The target was antibiotic biosynthesis monooxygenase from Gammaproteobacteria.

Target sequence: MIYVTAELQIKPEVDLIQAKQQIQTFCSDMESEVGCVQATATYDVEDERRVILWERYQDQAAIEAHFAMPHTQAFIALGLTELVKATNSRF

Starting nanobody, numbered sequentially along the chain: QVQLVESGGGLVQAGGSLRLSCAASGFTGDYYMVAWYRQAPGKEREWVAAIFSLSGSTKYADSVKGRFTISRDNAKNTVYLQMNSLKPEDTAVYYCYVLDSKEYWGQGTQVTVSA

Backbone model:
């Protein structure tokens, strides 16, 4: 089991309500992946444009499969956010 | 600090070929994925191809499958996109995207395919 926190920044020119809706749809699509156990978006209490995605994957191969998914590629292409930092951890 | 330098764009007639390059420097470890995206005038940016460092696997958008090949030269820390059988609809700015613990975008290289 690999735990991932992905910190995203919603770009200032992007509509916040639209961005949150797209992020929620993305998380829903991520949880449809065989190897993705969790995808939960939370928003910084002082700045809703700062997002933490709480993700869990079965293994490293599941993470590669995640980035190969059409929904992941489409989300990146939308360009609503910048990835500030992803941290992978395990017990 | 990662820096990306794209090259190889240009004007080509339909049916022709181009080879794009993305040279990356400043990695402290291996990158996770390199991908190519493209954006045509008046259209949304779309994914084209990706190569993964762990497995070495490659993936392609349906619109380019069989015509484009992504590859990596580890010695030069460079990723290539060989584009064959080019069509006018391939006309776009092509962007290199590198994923490590952070994401990085190149500035883009113009590809123009004339009828």
């Amino acid at each position: 089991m690999i735990y991932v926190t992905a910190e995203l920044q919603i770009k200032p020119e992007v509509d916040l309500i639209q961005a949150k809706q797209q992020i929620q749809t993305f998380c829903s699509d991520m949880e449809s992946e065989v190897g993705c156990v969790q995808a939960t978006a939370t928003y910084d209490v002082e700045d809703e444009r700062r997002v933490i995605l709480w993700e869990r994957y079965q293994d490293q191969a599941a993470i590669e499969a995640h980035f190969a998914m059409p929904h992941t590629q489409a989300f990146i292409a939308l360009g609503l956010t910048e990835l500030v930092k992803a941290t992978n951890s395990r017990f | 600090q990662v820096q990306l330098v794209e090259s190889g764009g240009g004007l080509v007639q339909a049916g022709g070929s181009l080879r794009l390059s993305c040279a990356a420097s400043g990695f402290t470890g291996d990158y996770y994925m390199v991908a190519w995206y493209r954006q045509a005038p008046g259209k949304e940016r779309e994914w084209v191809a990706a190569i993964f460092s762990l497995s070495g696997s490659t993936k392609y958008a349906d619109s380019v499958k069989g015509r484009f090949t992504i590859s990596r030269d580890n010695a030069k820390n460079t990723v290539y996109l060989q584009m064959n059988s080019l069509k006018p609809e391939d006309t776009a700015v092509y962007y290199c995207y590198v994923l490590d613990s952070k994401e990085y975008w190149g500035q883009g290289t113009q590809v123009t395919v004339s009828a």

All structures and binding outcomes here were computed rather than measured, so they may be mistaken.

## Positions 32 and 57

With phenylalanine in place of Tyr32 and threonine in place of Ser57, the nanobody's predicted affinity went up. In CDR1, Phe32 gave up tyrosine's hydrogen bonds to the target backbone but still rested against the target's helical Ile63, Glu64 and Phe67, suggesting that the ring mattered more than the hydroxyl. Position 57, in CDR2, only grazed target Glu64 either way. Both mutations entered the baseline, the best design so far.

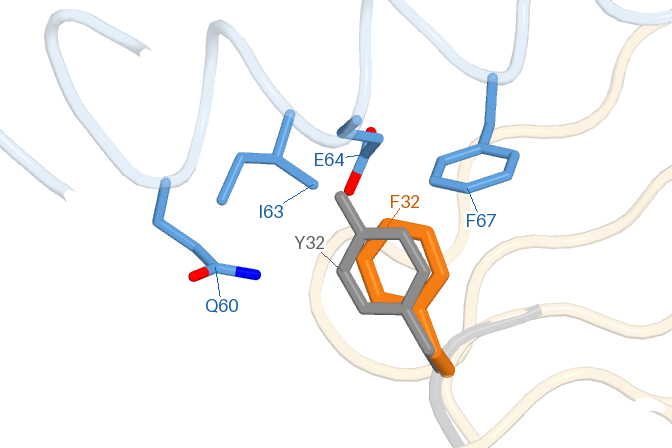
Phenylalanine (orange) in place of Tyr32 (gray), with target Gln60, Ile63, Glu64 and Phe67 in blue. The close-ups each come from a single predicted structure, whose polar contacts are dashed; some don't hold up in repeat predictions, and the text doesn't count them.

## Isoleucine at 55, valine at 101

In the variant with isoleucine in place of Ser55 and valine in place of Ser101, predicted recognition was far poorer than in the baseline. Ile55, in CDR2, touched target Glu64 but could not supply serine's hydrogen bond. Val101, in CDR3, retained the backbone bond to target Ala86, leaving the lost hydroxyl at 55 as one plausible cause.

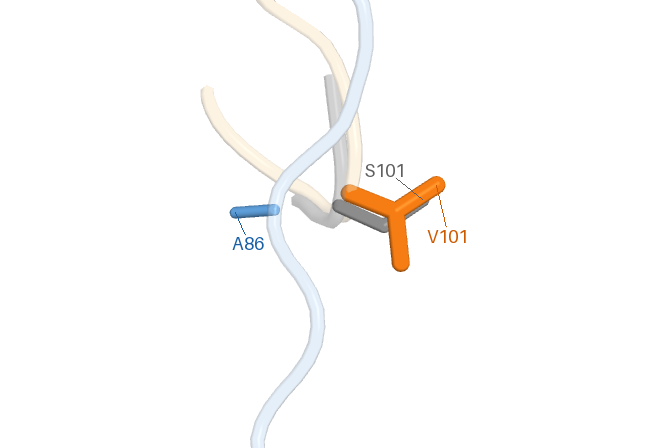
Valine in place of Ser101, beside target Ala86.

## Methionine at 52, tyrosine at 103

The variant with methionine in place of Phe52 and tyrosine in place of Glu103 looked like a far worse binder when modelled. CDR2's Phe52 had covered target Glu64, Phe67 and Ala68. CDR3's Glu103 had lain against Glu82 and Leu83 on a target strand, hydrogen-bonding to the Leu83 backbone. No reliable binding arrangement emerged, so the new contacts were unknown.

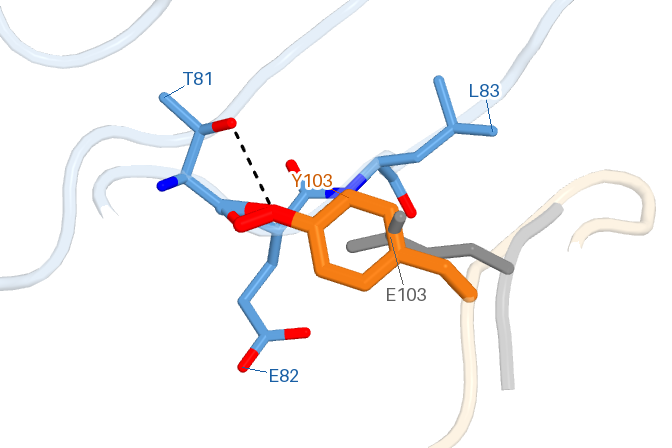
Tyrosine in place of Glu103, with target Thr81, Glu82 and Leu83.

## Leucine at 32, methionine at 103

Leucine in place of Phe32 with methionine in place of Glu103 was flagged in the prediction as probably far looser than the baseline. The complex could not be modelled with confidence. Removing both a ring from the target helix and a hydrogen bond to its strand may have weakened two footholds at once.

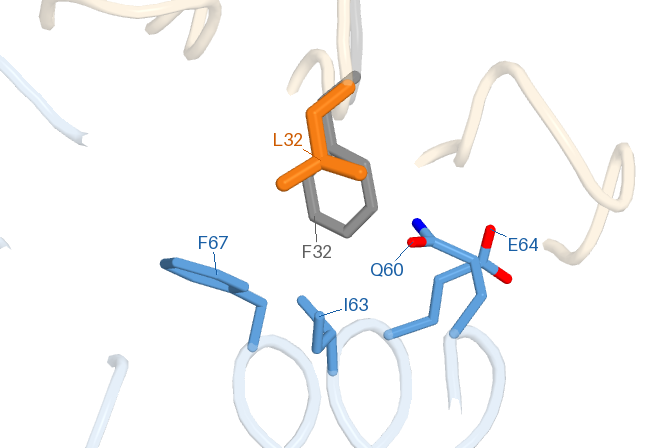
Leucine in place of Phe32, near target Ile63, Glu64 and Phe67.

## Positions 52, 54 and 103

According to the model, histidine in place of Phe52, asparagine in place of Leu54 and isoleucine in place of Glu103 likely diminished binding greatly. Leu54 had only brushed target Gln60, so the more polar ring at 52 and the missing carboxylate at 103 seemed likelier causes, though the nanobody's placement was uncertain.

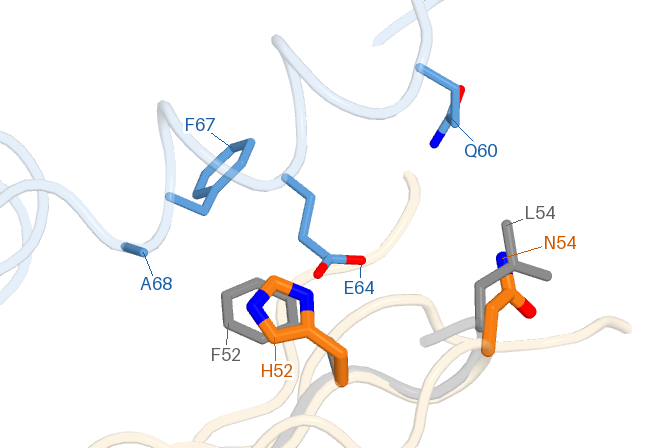
Histidine in place of Phe52 and asparagine in place of Leu54, overlaid on the baseline pose with target Gln60, Glu64, Phe67 and Ala68.

## Valine at 32, glutamine at 103

Next to the baseline, the variant with valine in place of Phe32 and glutamine in place of Glu103 was predicted to bind worse. The smaller Val32 reached target Phe67 but lost Ile63 and Glu64. Gln103 still touched target Leu83, without the hydrogen bond or the Glu82 contact. New backbone hydrogen bonds from nanobody Leu54 and Ser55 to target Glu64 apparently did not compensate.

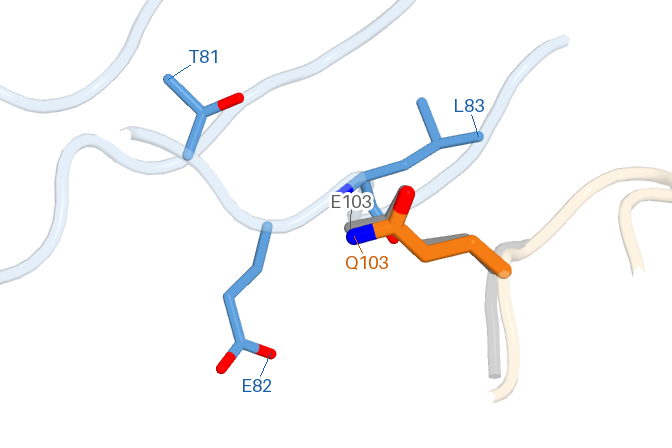
Glutamine in place of Glu103, with target Thr81, Glu82 and Leu83.

## Aspartate at 55, threonine at 101

With aspartate in place of Ser55 and threonine in place of Ser101, computed affinity went down. Where serine had hydrogen-bonded to target Glu64, Asp55 set one negative charge beside another, which probably caused repulsion. Thr101 preserved the backbone bond to target Ala86.

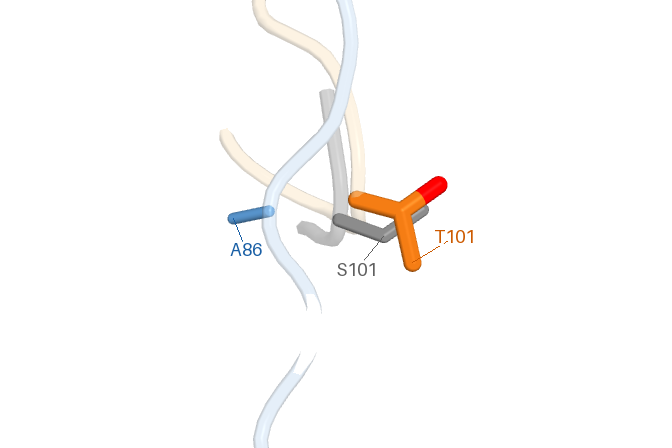
Threonine in place of Ser101, beside target Ala86.

## Positions 57 and 102

In the variant with lysine in place of Thr57 and arginine in place of Lys102, predicted recognition improved over the baseline. Lys57 still only skimmed target Glu64, while Arg102, in CDR3, added target Lys85 to faint contacts with Leu83 and Val84. Attraction between Lys57 and that glutamate may have helped, but such light contacts explained little. Both mutations were carried forward.

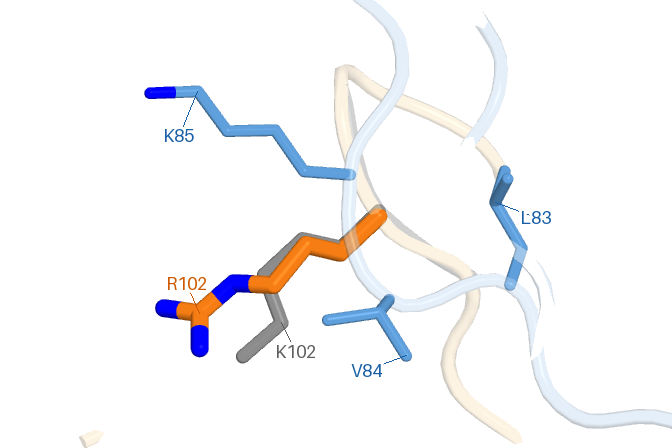
Arginine in place of Lys102, near target Leu83, Val84 and Lys85.

## Positions 57, 99 and 103

The modelled variant with threonine in place of Lys57, valine in place of Leu99 and aspartate in place of Glu103 looked like a worse binder than the baseline. Thr57 remained marginal to target Glu64, and CDR3's Val99 still met target Phe67. Asp103 gained a backbone-to-backbone bond with target Leu83 but left Glu82, and framework Arg45 lost its hydrogen bond to the target's Ala77 backbone. No single mutation could be blamed.

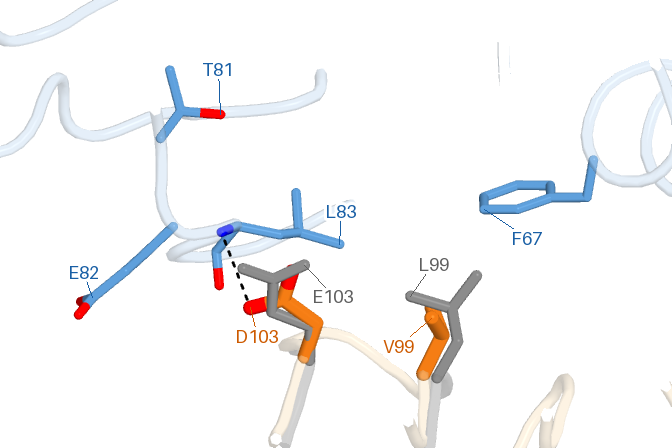
Aspartate in place of Glu103 and valine in place of Leu99, with target Phe67, Glu82 and Leu83.

## Methionine at 32, tryptophan at 103

The prediction flagged methionine in place of Phe32 with tryptophan in place of Glu103 as probably much looser than the baseline. It gave no trustworthy arrangement of the two proteins. Flexible methionine may have been a poor substitute for a flat ring on the target helix, and bulky tryptophan lacked the carboxylate that seemed to suit the target's Leu83 backbone.

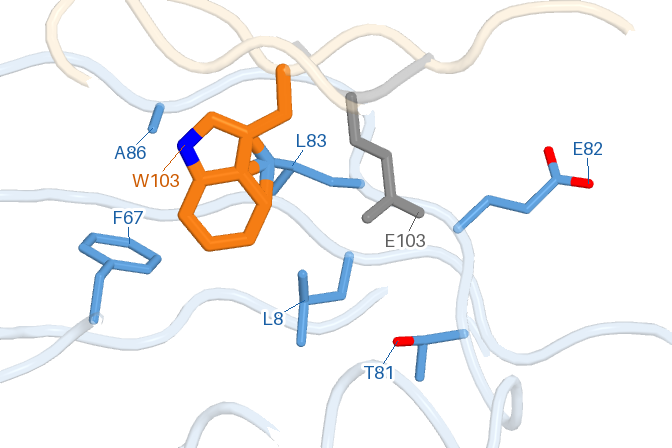
Tryptophan in place of Glu103, with target residues including Phe67, Glu82 and Leu83.

## Positions 52 and 55

From what the model said, arginine in place of Phe52 and threonine in place of Ser55 likely weakened binding sharply. Neither new side chain could be placed reliably. Threonine kept a hydroxyl that could in principle bond to target Glu64, so suspicion fell more on putting a charge where Phe52 had leaned against target Glu64 and Phe67.

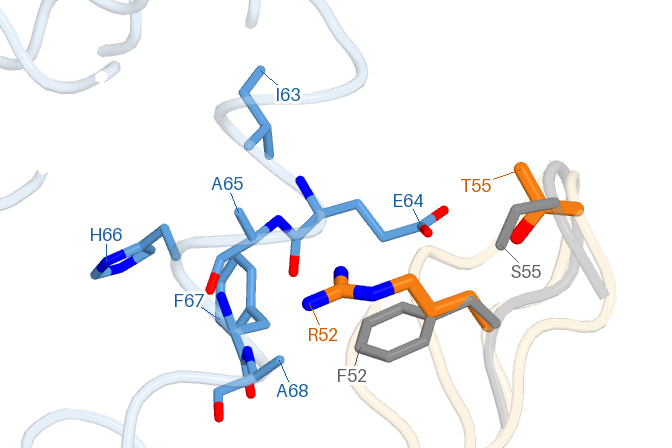
Arginine in place of Phe52 and threonine in place of Ser55, overlaid on the baseline pose with target Ile63 through Ala68.

## Positions 97, 102 and 103

Compared with the baseline, the variant with histidine in place of Tyr97, tryptophan in place of Arg102 and tyrosine in place of Glu103 was expected to bind far worse. These CDR3 mutations altered Tyr97's ring, which had sat on target Ile76, along with two residues facing the target strand. With the binding geometry unresolved, their effects could not be separated.

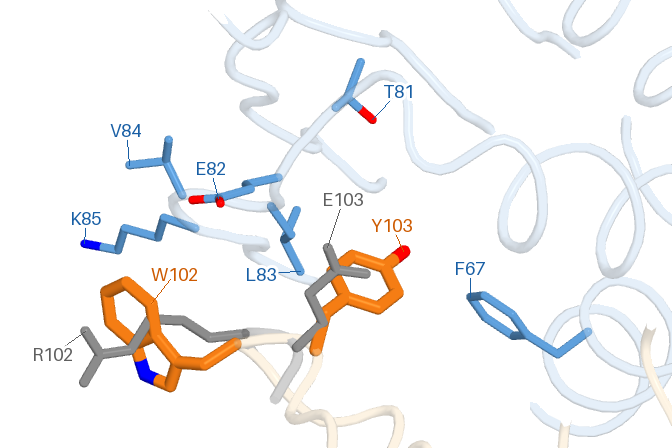
Tyrosine in place of Glu103 and tryptophan in place of Arg102, with target Phe67 and Thr81 through Lys85.

## Positions 32, 97 and 103

With methionine in place of Phe32, arginine in place of Tyr97 and aspartate in place of Glu103, predicted affinity fell steeply. No dependable complex emerged. Aspartate had preserved contact with target Leu83 earlier, so the likelier problem was losing two rings that had covered target Ile63, Phe67 and Ile76.

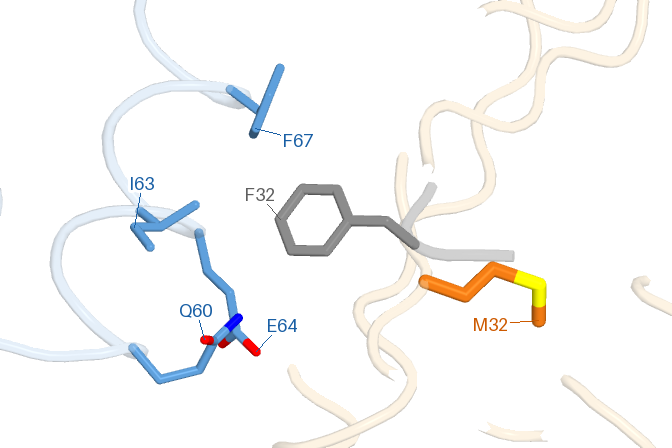
Methionine in place of Phe32, near target Ile63, Glu64 and Phe67.

## Asparagine at 55, arginine at 101

In the variant with asparagine in place of Ser55 and arginine in place of Ser101, computed recognition was much poorer than in the baseline. Asn55 still hydrogen-bonded to target Glu64, and Arg101 kept the backbone bond to target Ala86. The contacts did not explain the drop.

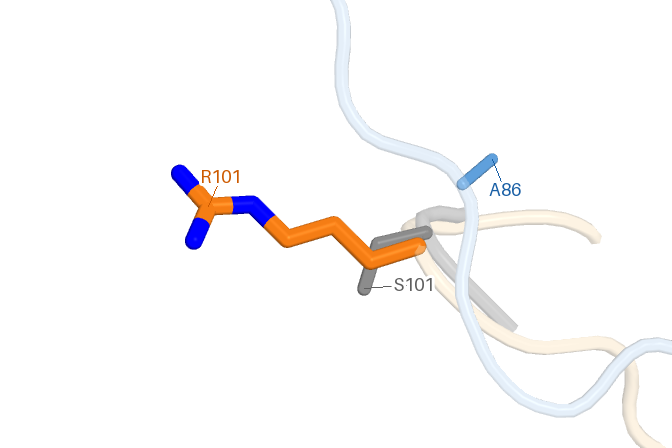
Arginine in place of Ser101, beside target Ala86.

## Positions 52 and 97

The variant with valine in place of Phe52 and arginine in place of Tyr97 looked like a far weaker binder than the baseline in the prediction. Its placement was uncertain, but valine offered target Phe67 less surface than a ring, and charged arginine was presumably a poor partner for the target's nonpolar Ile76.

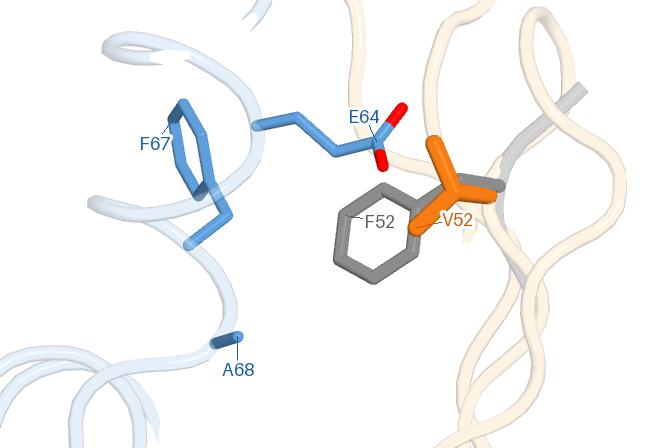
Valine in place of Phe52, overlaid on the baseline pose with target Glu64, Phe67 and Ala68.

## Positions 31, 59 and 103

Proline in place of Tyr31, glutamate in place of Lys59 and aspartate in place of Glu103 were flagged by the model as probably binding tighter than the baseline. Position 31, in CDR1, made no lasting target contact either way, and CDR2's Glu59 touched target Ala68 as lysine had. Asp103 again traded contact with target Glu82 for an extra backbone bond to Leu83, while framework Tyr37 gained a hydrogen bond to the target's Gln73 backbone. All three mutations were kept, though none could be credited alone.

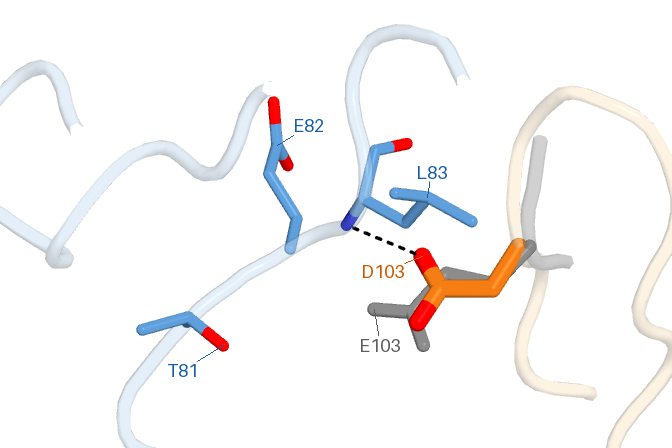
Aspartate in place of Glu103, with target Thr81, Glu82 and Leu83.

## What the predictions favored

That variant was the best overall, with far better predicted binding than the starting nanobody and a confidently modelled interface.

Final sequence: QVQLVESGGGLVQAGGSLRLSCAASGFTGDPFMVAWYRQAPGKEREWVAAIFSLSGKTEYADSVKGRFTISRDNAKNTVYLQMNSLKPEDTAVYYCYVLDSRDYWGQGTQVTVSA

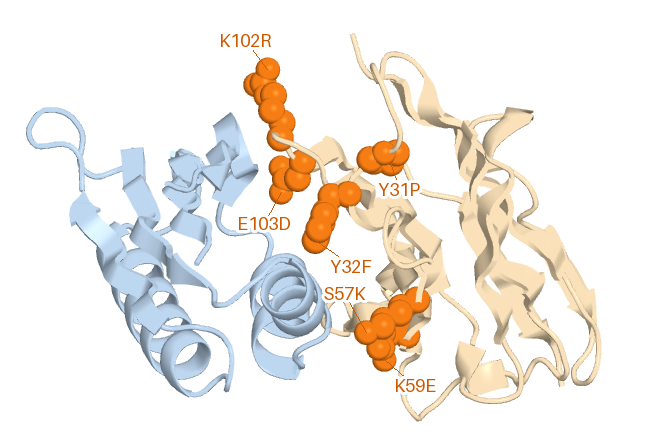
The whole final complex, with the target pale blue, the nanobody pale orange and side chains that differ from the start as orange spheres.

Against the target's helices, the predictions favored aromatic side chains: nanobody Phe32 and Phe52 around target Glu64 and Phe67, and Tyr97 on target Ile76. Nanobody Leu99 also met Phe67, while framework Tyr37, Arg45, Trp47 and Trp105 covered target Gln73, Ile76 and Ala77.

Elsewhere they favored compact polar residues on the nanobody: Ser55 bonding to target Glu64, Ser101 pairing backbones with target Ala86, and an acidic residue at 103 bonding to target Leu83. The best design had aspartate there, although aspartate also appeared in weaker variants.

The predictions argued against giving up the rings at 32, 52 or 97, putting bulky or nonpolar residues at 103, enlarging both serines together, and placing a negative charge at 55 beside target Glu64. Every variant combined mutations, so these preferences remained inferences.